# Antibody recognition of the UPF0250 protein A9R00_04370

The starting design is an antibody Fv set against the helices, strands and loops of the UPF0250 protein A9R00_04370 from Oceanospirillales. All structures and binding effects described here are computed, not measured.

Target: MPIKSTLPKGALSGNKTPKDAPKIEFPCANYPVKVVGQCIAGYDTIVIEVMRRYDPSLDISKVHAKDSAKGTFRSITLYINATGKDQLEKLHAELTSLDCVKMVM

Starting Fv: VH: QVQLVQSGAEVKKPGSSVKVSCKASGYTFTRYATHWVRQAPGQGLEWMGIIFHLYGKTYYNQRFKGRVTITADESTSTAYMELSSLRSEDTAVYYCARLALPYRSTDYWGQGTLVTVSS VL: DIVMTQTPLSLSVTPGQPASISCRSSQSLQSSKGTDYLHWYLQKPGQSPQLLIYKSSNRASGVPDRFSGSGSGTDFTLKISRVEAEDVGVYYCMQGYQRPETFGQGTKLEIK

The two are predicted to dock like this:
Amino acid sequence: MPIKSTLPKGALSGNKTPKDAPKIEFPCANYPVKVVGQCIAGYDTIVIEVMRRYDPSLDISKVHAKDSAKGTFRSITLYINATGKDQLEKLHAELTSLDCVKMVM
Amino acid sequence: QVQLVQSGAEVKKPGSSVKVSCKASGYTFTRYATHWVRQAPGQGLEWMGIIFHLYGKTYYNQRFKGRVTITADESTSTAYMELSSLRSEDTAVYYCARLALPYRSTDYWGQGTLVTVSS
Amino acid sequence: DIVMTQTPLSLSVTPGQPASISCRSSQSLQSSKGTDYLHWYLQKPGQSPQLLIYKSSNRASGVPDRFSGSGSGTDFTLKISRVEAEDVGVYYCMQGYQRPETFGQGTKLEIK
């Protein structure tokens, strides 16, 4: 699956971008990845296991998590060392492929 | 291999508190969540709350209105559930469990701890 | 909270005969990706609950193939193709779609 518009425009593109588009230089420390999905048992573990494959240095002490008001959805934000466009695209694709994941931002 | 071993039965007076322990073995404690479920005599199962050991986050069933506190000690691989302001309707068997995740085809339950609340 | 309703509440079955238990939820348990977060448990007399079926139709490890689950959305069924003496106990459905997780009232299975 291609990366959705949850990333800044132009961040992962080789095409010309609007002059206001953010520039990402790699490596980029503390790159935020927000994963929204079903509020199920083990949600955090599943997401973190995927994230750690793409950043073995992942610092889980900085995890930020929130449940929706009705308790149906859960978001978890982690900060990774982003090493390249290919890494981010593969991470996004794998996270989005998970049954429990609705959206990756 | 995987085991959850709970503390023994308790008899409590109304208004007091109880703390049930759940010692885990046979798996990496910090990689899984622990649930607490209770069952009053002759009744069904009621979910009480969860702790994610990975970073210590807890979530509670609002039915208990802040009377439940779930904690853990990573060094001993032990989860705890404390229920305060006990009432006679809190008489139940209390279970800890590692419930199934979407990618795992089994769960594990402790043996249960009977808590009796009587005058 | 999502209400889970089981029928029947009690079931008496001749050994070797089939059994069927229904579970209905007050709202859909199906995610936007089509996964149904409905699970079945058996609590044998004097024992802790044990997982039988997860995500509507998947048998848990070690569960005999005479147990099967089906259904989606709000209506789910557990079937036992040939009831054996060891199947006695109380069967619960549980939803893992929305916190707090909730269980059905239970269906007691007996041998007659």

Antibody residues carry H: (heavy) or L: (light), and target residues have no prefix. Numbering is sequential along each chain.

In CDR-H2, H:F52, H:Y55 and H:Y59 gather around D44 and R74, while H:L54 rests on I48 and I60. CDR-H3 covers I40, G42 and I46 and pairs H:R104 with E49. In the light chain, L:K33 hydrogen-bonds to the backbone near D99, and CDR-L3 reaches from Q38 to D67. Each design is compared with the template, the best design so far, from which it is made.

## Design 1: H:F52Y, H:L101N, L:R99S

Together, H:F52Y, H:L101N and L:R99S are predicted to be deleterious. In the template, H:F52 lies against D44 and R74, H:L101 covers G42, and L:R99 forms a salt bridge with D67. Serine cannot supply that charge, but without a reliable pose the cause stays open.

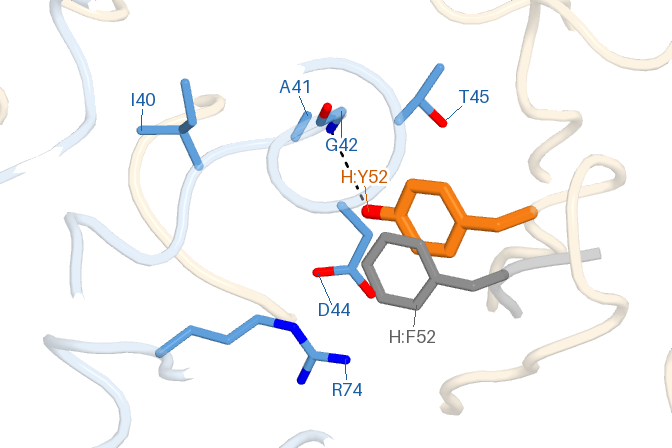
H:F52Y near G42, D44 and R74, with the old side chain gray, the new one orange and target residues blue. Here and below, any dashes link polar atoms that lie close in one sampled model; the description keeps to bonds found in a majority of the models.

## Design 2: H:L54F, H:Y59R, L:R99E

The set H:L54F, H:Y59R and L:R99E is predicted to destabilize the complex severely. No dependable pose emerges. The old contacts suggest repulsion, since arginine replaces a hydrogen-bond partner of R74 and glutamate would face D67. Phenylalanine may also crowd I48 and I60.

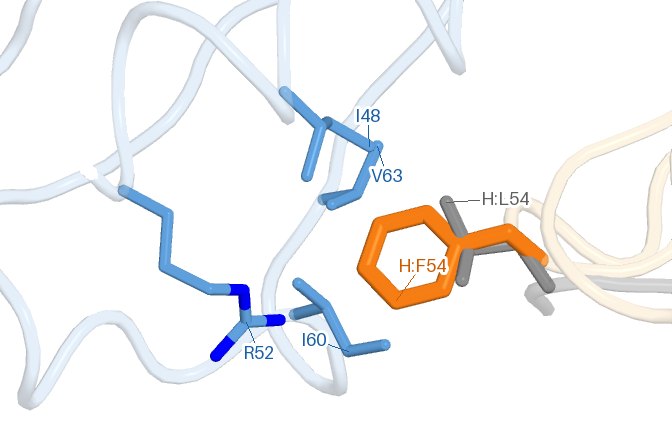
H:L54F laid onto the template pose, beside I48 and I60.

## Design 3: H:Y103F, L:K33Y, L:Y37F

Combining H:Y103F, L:K33Y and L:Y37F is predicted to be highly damaging. The original tyrosines contact I46 and L98 (H:Y103) and Q38 and I40 (L:Y37). L:K33 donates hydrogen bonds to the backbone of T96, L98 and V101, an arrangement one hydroxyl probably cannot reproduce, although the new pose is uncertain.

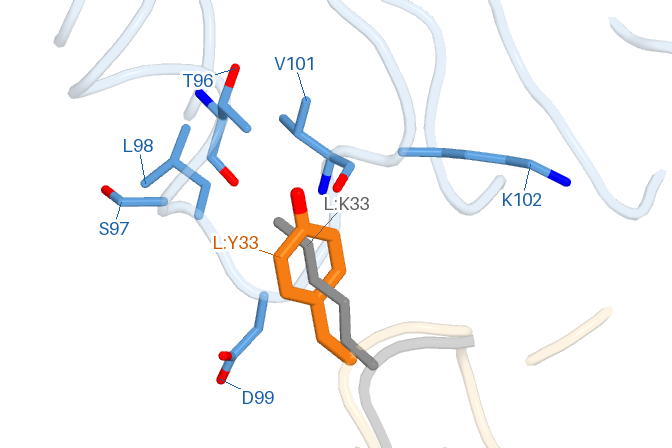
L:K33Y laid onto the template pose, near T96, L98 and V101.

## Design 4: H:L101N, L:Q98T

H:L101N with L:Q98T is predicted to be strongly deleterious. The leucine covers G42, and the glutamine leans on K70 and hydrogen-bonds to T72. One replacement is more polar and the other shorter, but the variant cannot be placed reliably and the large loss goes unexplained.

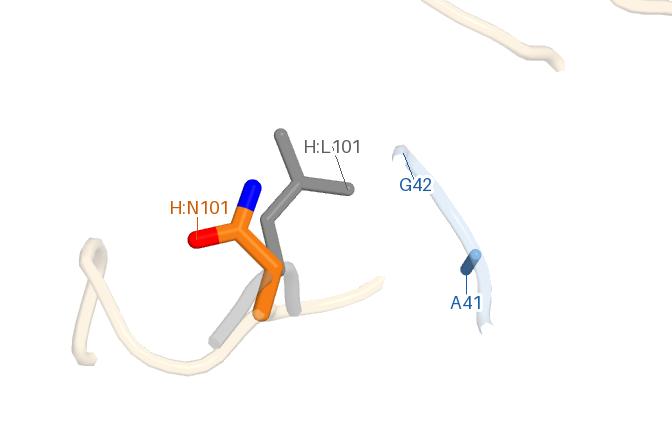
H:L101N laid onto the template pose, next to A41 and G42.

## Design 5: H:Y59K, L:K33Y, L:R99Q

Marked destabilization is predicted for H:Y59K, L:K33Y and L:R99Q. With no trustworthy pose, the template suggests possible causes: a new positive charge near R74, loss of the L:K33 backbone bonds, and no countercharge for D67.

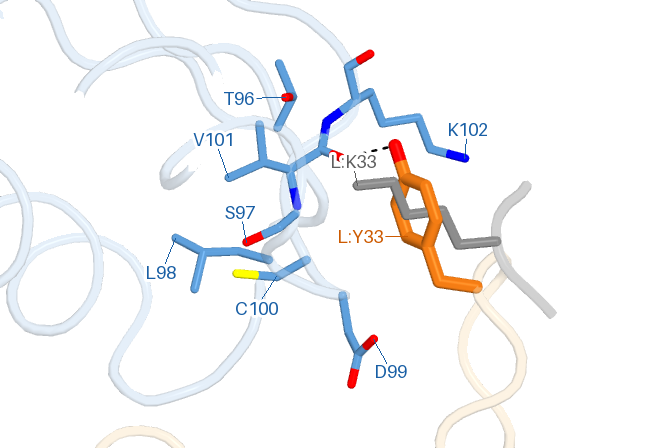
L:K33Y beside the target segment from T96 to K102.

## Design 6: H:Y103K, L:Q98G

The pair H:Y103K and L:Q98G is predicted to be damaging. Lysine brings charge to where a ring meets the nonpolar I46 and L98, and glycine deletes the side chain that contacts K70 and T72. Either could matter, but the new geometry is unresolved.

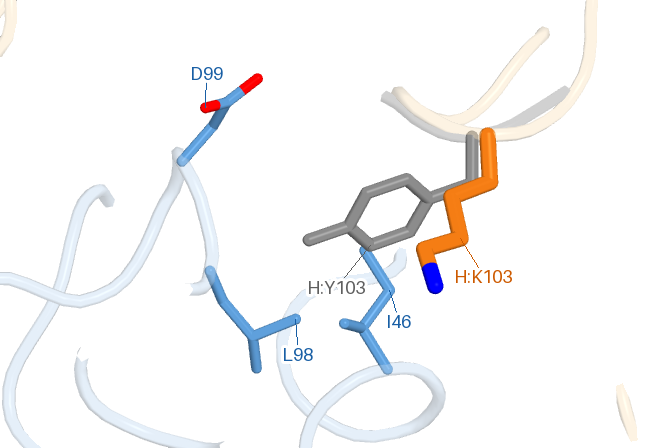
H:Y103K laid onto the template pose, near I46 and L98.

## Design 7: H:P102N, H:Y103I, L:Y97F

H:P102N, H:Y103I and L:Y97F are predicted to be neutral together, and the starting design remains the template. The CDR-H3 positions surrender most of their contact with I40, I46 and L98, while E49 switches its salt bridge from H:R104 to H:R31. L:F97 keeps the contacts with Q38 and T72, including a hydrogen bond that uses its backbone and needs no hydroxyl.

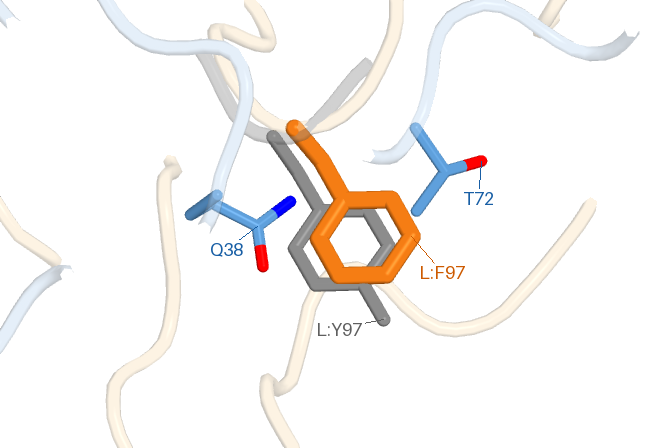
L:Y97F with Q38 and T72.

## Design 8: H:F52Y, H:L101N, H:R104A

The combination of H:F52Y, H:L101N and H:R104A is predicted to stabilize the complex greatly and becomes the template. H:Y52 rests on R74, neither H:N101 nor H:A104 keeps a steady contact, and L:R99 no longer sits near the like charge of R74.

Design 1 shares the first two mutations, so the difference lies in removing H:R104, keeping L:R99, or both. The salt bridge from H:R104 to E49 appears dispensable, perhaps because such pairs often barely repay the cost of shedding water.

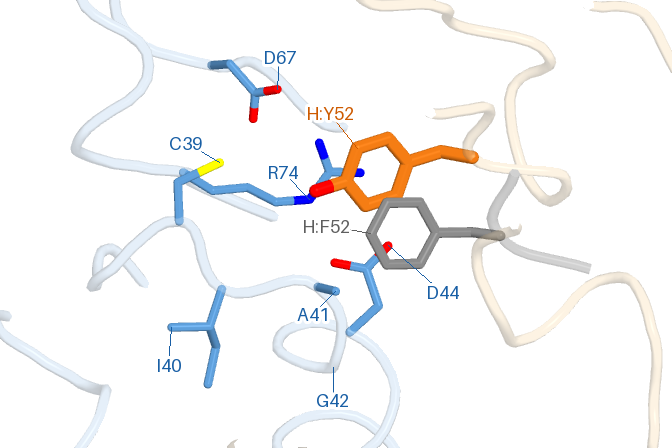
H:F52Y among G42, D44 and R74.

## Design 9: H:Y32N, H:Y55T, H:L99V

Introducing H:Y32N, H:Y55T and H:L99V is predicted to be deleterious. H:N32 only grazes T45, H:T55 keeps V63 but loses A65, and H:V99 still meets A41. Trading two rings for small side chains plausibly costs more than new contacts elsewhere recover.

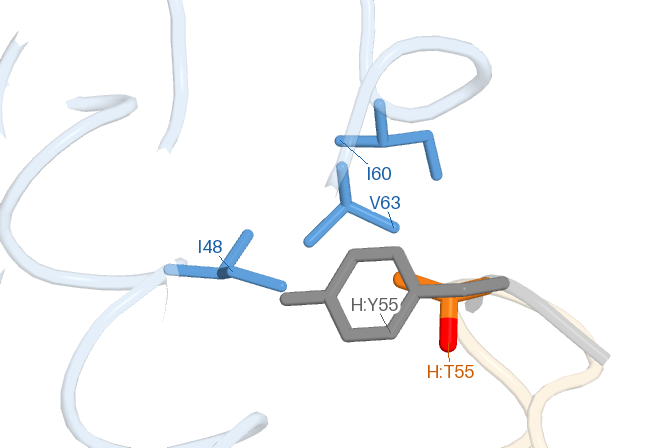
H:Y55T near I48, I60 and V63, with the template laid onto the new pose.

## Design 10: H:R31K, L:T35V, L:G96V

H:R31K, L:T35V and L:G96V are predicted to be very damaging as a group. H:K31 keeps its backbone bond to T45 but leaves I60, L:V35 settles against D99, and L:R99 again approaches R74. L:V96 gains no real contact with C39 or I40, and its branched side chain may strain a loop that suits glycine.

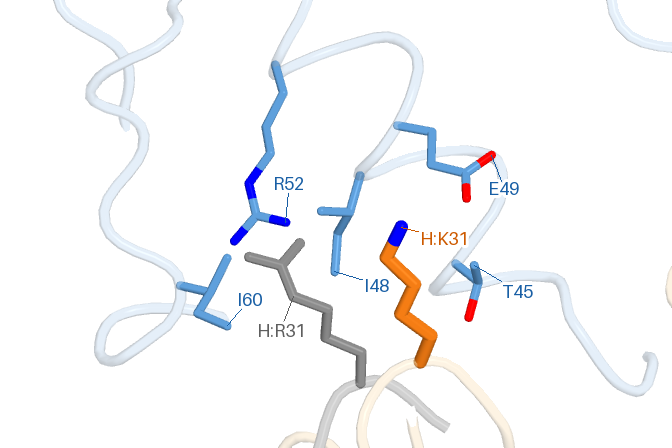
H:R31K with T45, R52 and I60.

## Design 11: H:R31K, L:Y97F

Paired with L:Y97F, H:R31K is predicted to be tolerated, though neither is carried forward. The lysine loses T45 and I60 and stays near the positive R52, while L:F97 preserves its contacts. By inference, the valines are the likelier source of trouble in design 10.

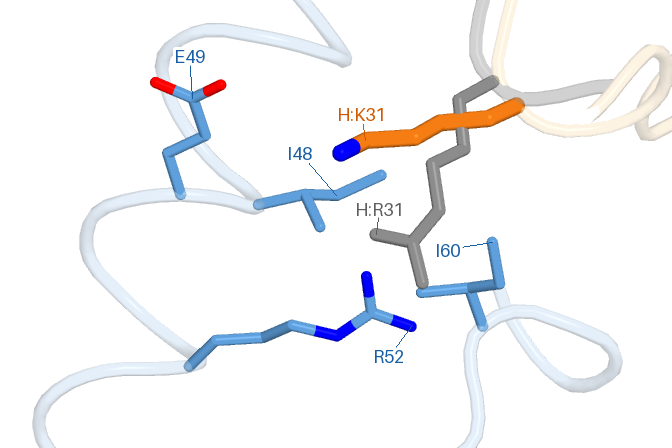
H:R31K near E49, R52 and I60.

## Design 12: L:Q98T, L:R99S

L:Q98T and L:R99S are predicted to be advantageous, and both enter the template. L:T98 hydrogen-bonds to Q38 instead of T72, and L:S99 gives up the D67 salt bridge and the G71 backbone bond. The pose shifts: CDR-H1 releases T45, H:Y52 bonds to the backbone of G42, and H:L54 meets I48.

Both mutations belong to losing combinations on the starting template (designs 1 and 4), so their value seems to depend on their surroundings.

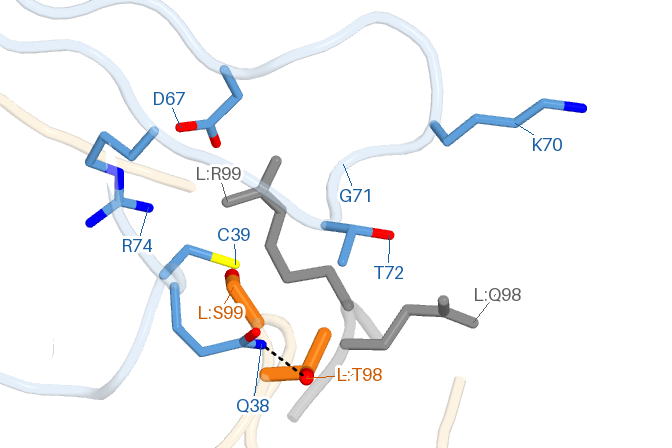
L:Q98T and L:R99S with Q38, D67, G71 and T72.

## Design 13: H:H35F, L:Y37V, L:T98N

The prediction for H:H35F, L:Y37V and L:T98N is a destabilized complex. H:F35 gains packing on A41, but L:V37, though still on I40, loses the hydrogen bond to D99. Both L:N98 and L:Y97 lack the former bonds to Q38. These losses apparently outweigh bonds gained elsewhere.

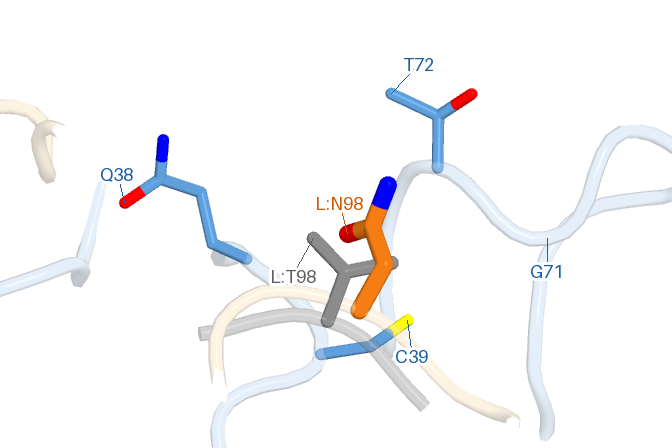
L:T98N near Q38, C39, G71 and T72.

## Design 14: H:Y55T, L:Y97F

H:Y55T with L:Y97F is predicted to be severely deleterious. H:Y55 hydrogen-bonds to D44 and lies against I48 and V63, whereas threonine scarcely reaches this patch. H:Y52 and H:Y59 also lose D44. Since L:F97 remains on Q38 and appears in two neutral designs, disruption of the tyrosine cluster is the likelier cause.

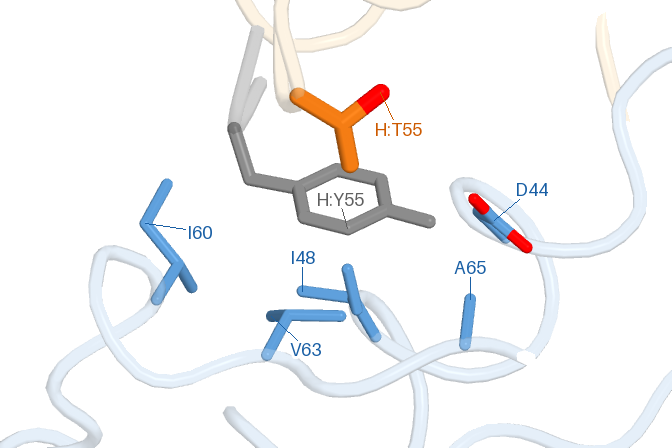
H:Y55T with D44, I48 and V63.

## Design 15: H:L54V, L:T35V

A neutral effect is predicted for H:L54V with L:T35V, and the template stands. H:V54 still reaches I48. L:V35 touches D99 without a hydrogen bond, and L:S31 and L:Y37 lose theirs too, suggesting that this network contributes little net stability.

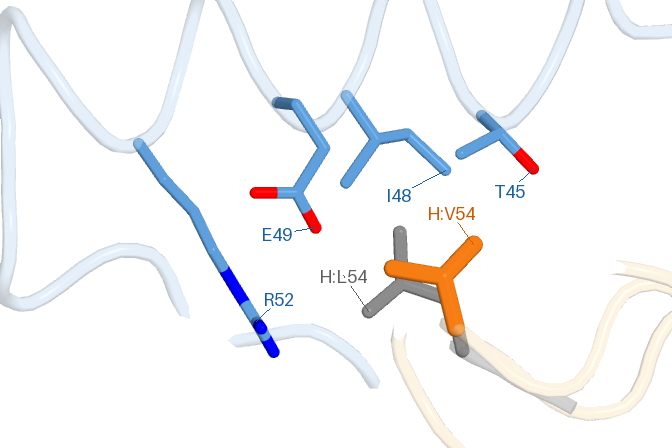
H:L54V beside T45, I48 and E49.

## Design 16: L:S31G, L:Y37W, L:S99R

Together, L:S31G, L:Y37W and L:S99R are predicted to destabilize the complex sharply. Two hydrogen bonds to D99 disappear, and tryptophan spreads across Q38, I40, D99 and C100. The restored arginine regains D67 and G71 but also nears R74. The pose shifts, parting H:Y52 from G42 and H:Y55 from I48, which may explain why the added contacts do not pay.

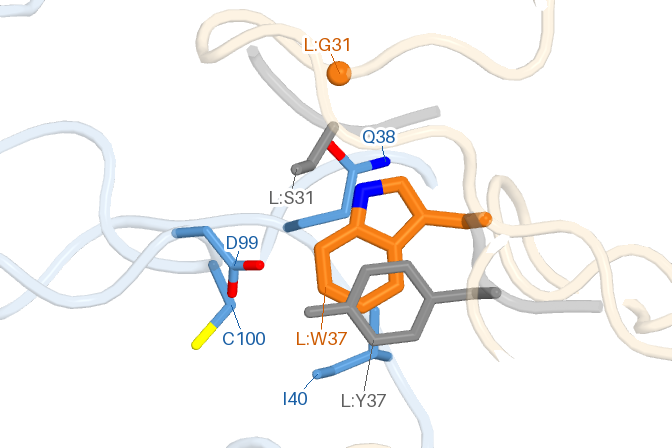
L:Y37W and L:S31G with Q38, I40, D99 and C100.

## What the target asks of a binder

The best design overall is design 12, which carries H:F52Y, H:L101N, H:R104A, L:Q98T and L:R99S. It is predicted to form a far more stable complex than the starting design, and its interface is modelled with confidence.

Final Fv: VH: QVQLVQSGAEVKKPGSSVKVSCKASGYTFTRYATHWVRQAPGQGLEWMGIIYHLYGKTYYNQRFKGRVTITADESTSTAYMELSSLRSEDTAVYYCARLANPYASTDYWGQGTLVTVSS VL: DIVMTQTPLSLSVTPGQPASISCRSSQSLQSSKGTDYLHWYLQKPGQSPQLLIYKSSNRASGVPDRFSGSGSGTDFTLKISRVEAEDVGVYYCMQGYTSPETFGQGTKLEIK

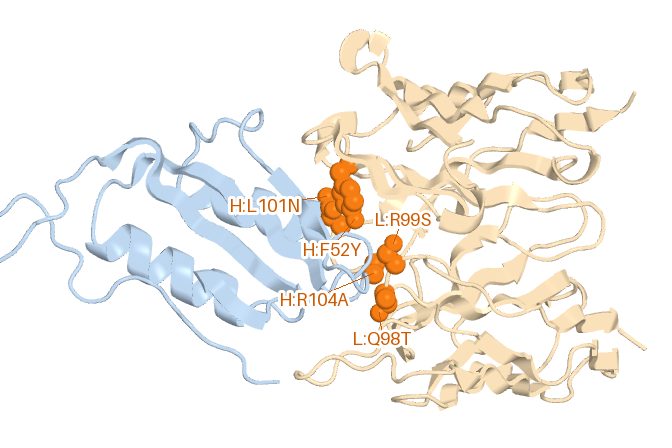
The final complex, with the target pale blue, the binder pale orange and mutated side chains as orange spheres.

The predictions favor tyrosines at H:52, H:55 and H:59, whose rings surround D44 and which hydrogen-bond to the G42 backbone, D44 and R74. Nonpolar contacts flank them: leucine or valine at H:54 on I48, H:L99 on A41, and H:Y103 on I46. H:R31 supplies the countercharge for E49, with a small residue at H:104.

In the light chain, they favor lysine at L:33 for the backbone of T96 and L98, tyrosine at L:37 against I40, and glycine at L:96 beside A41. Q38 is best served by an aromatic residue at L:97 and threonine at L:98, accompanied by serine at L:99.

The predictions disfavor designs that shorten H:Y55, put positive charge at H:59, replace L:K33 with tyrosine, resize L:Y37 or enlarge L:G96. Every mutation is tested in company, so these preferences are inferences. Both predicted gains give up a salt bridge, which suggests that overall fit matters more on this surface than any one charge pair.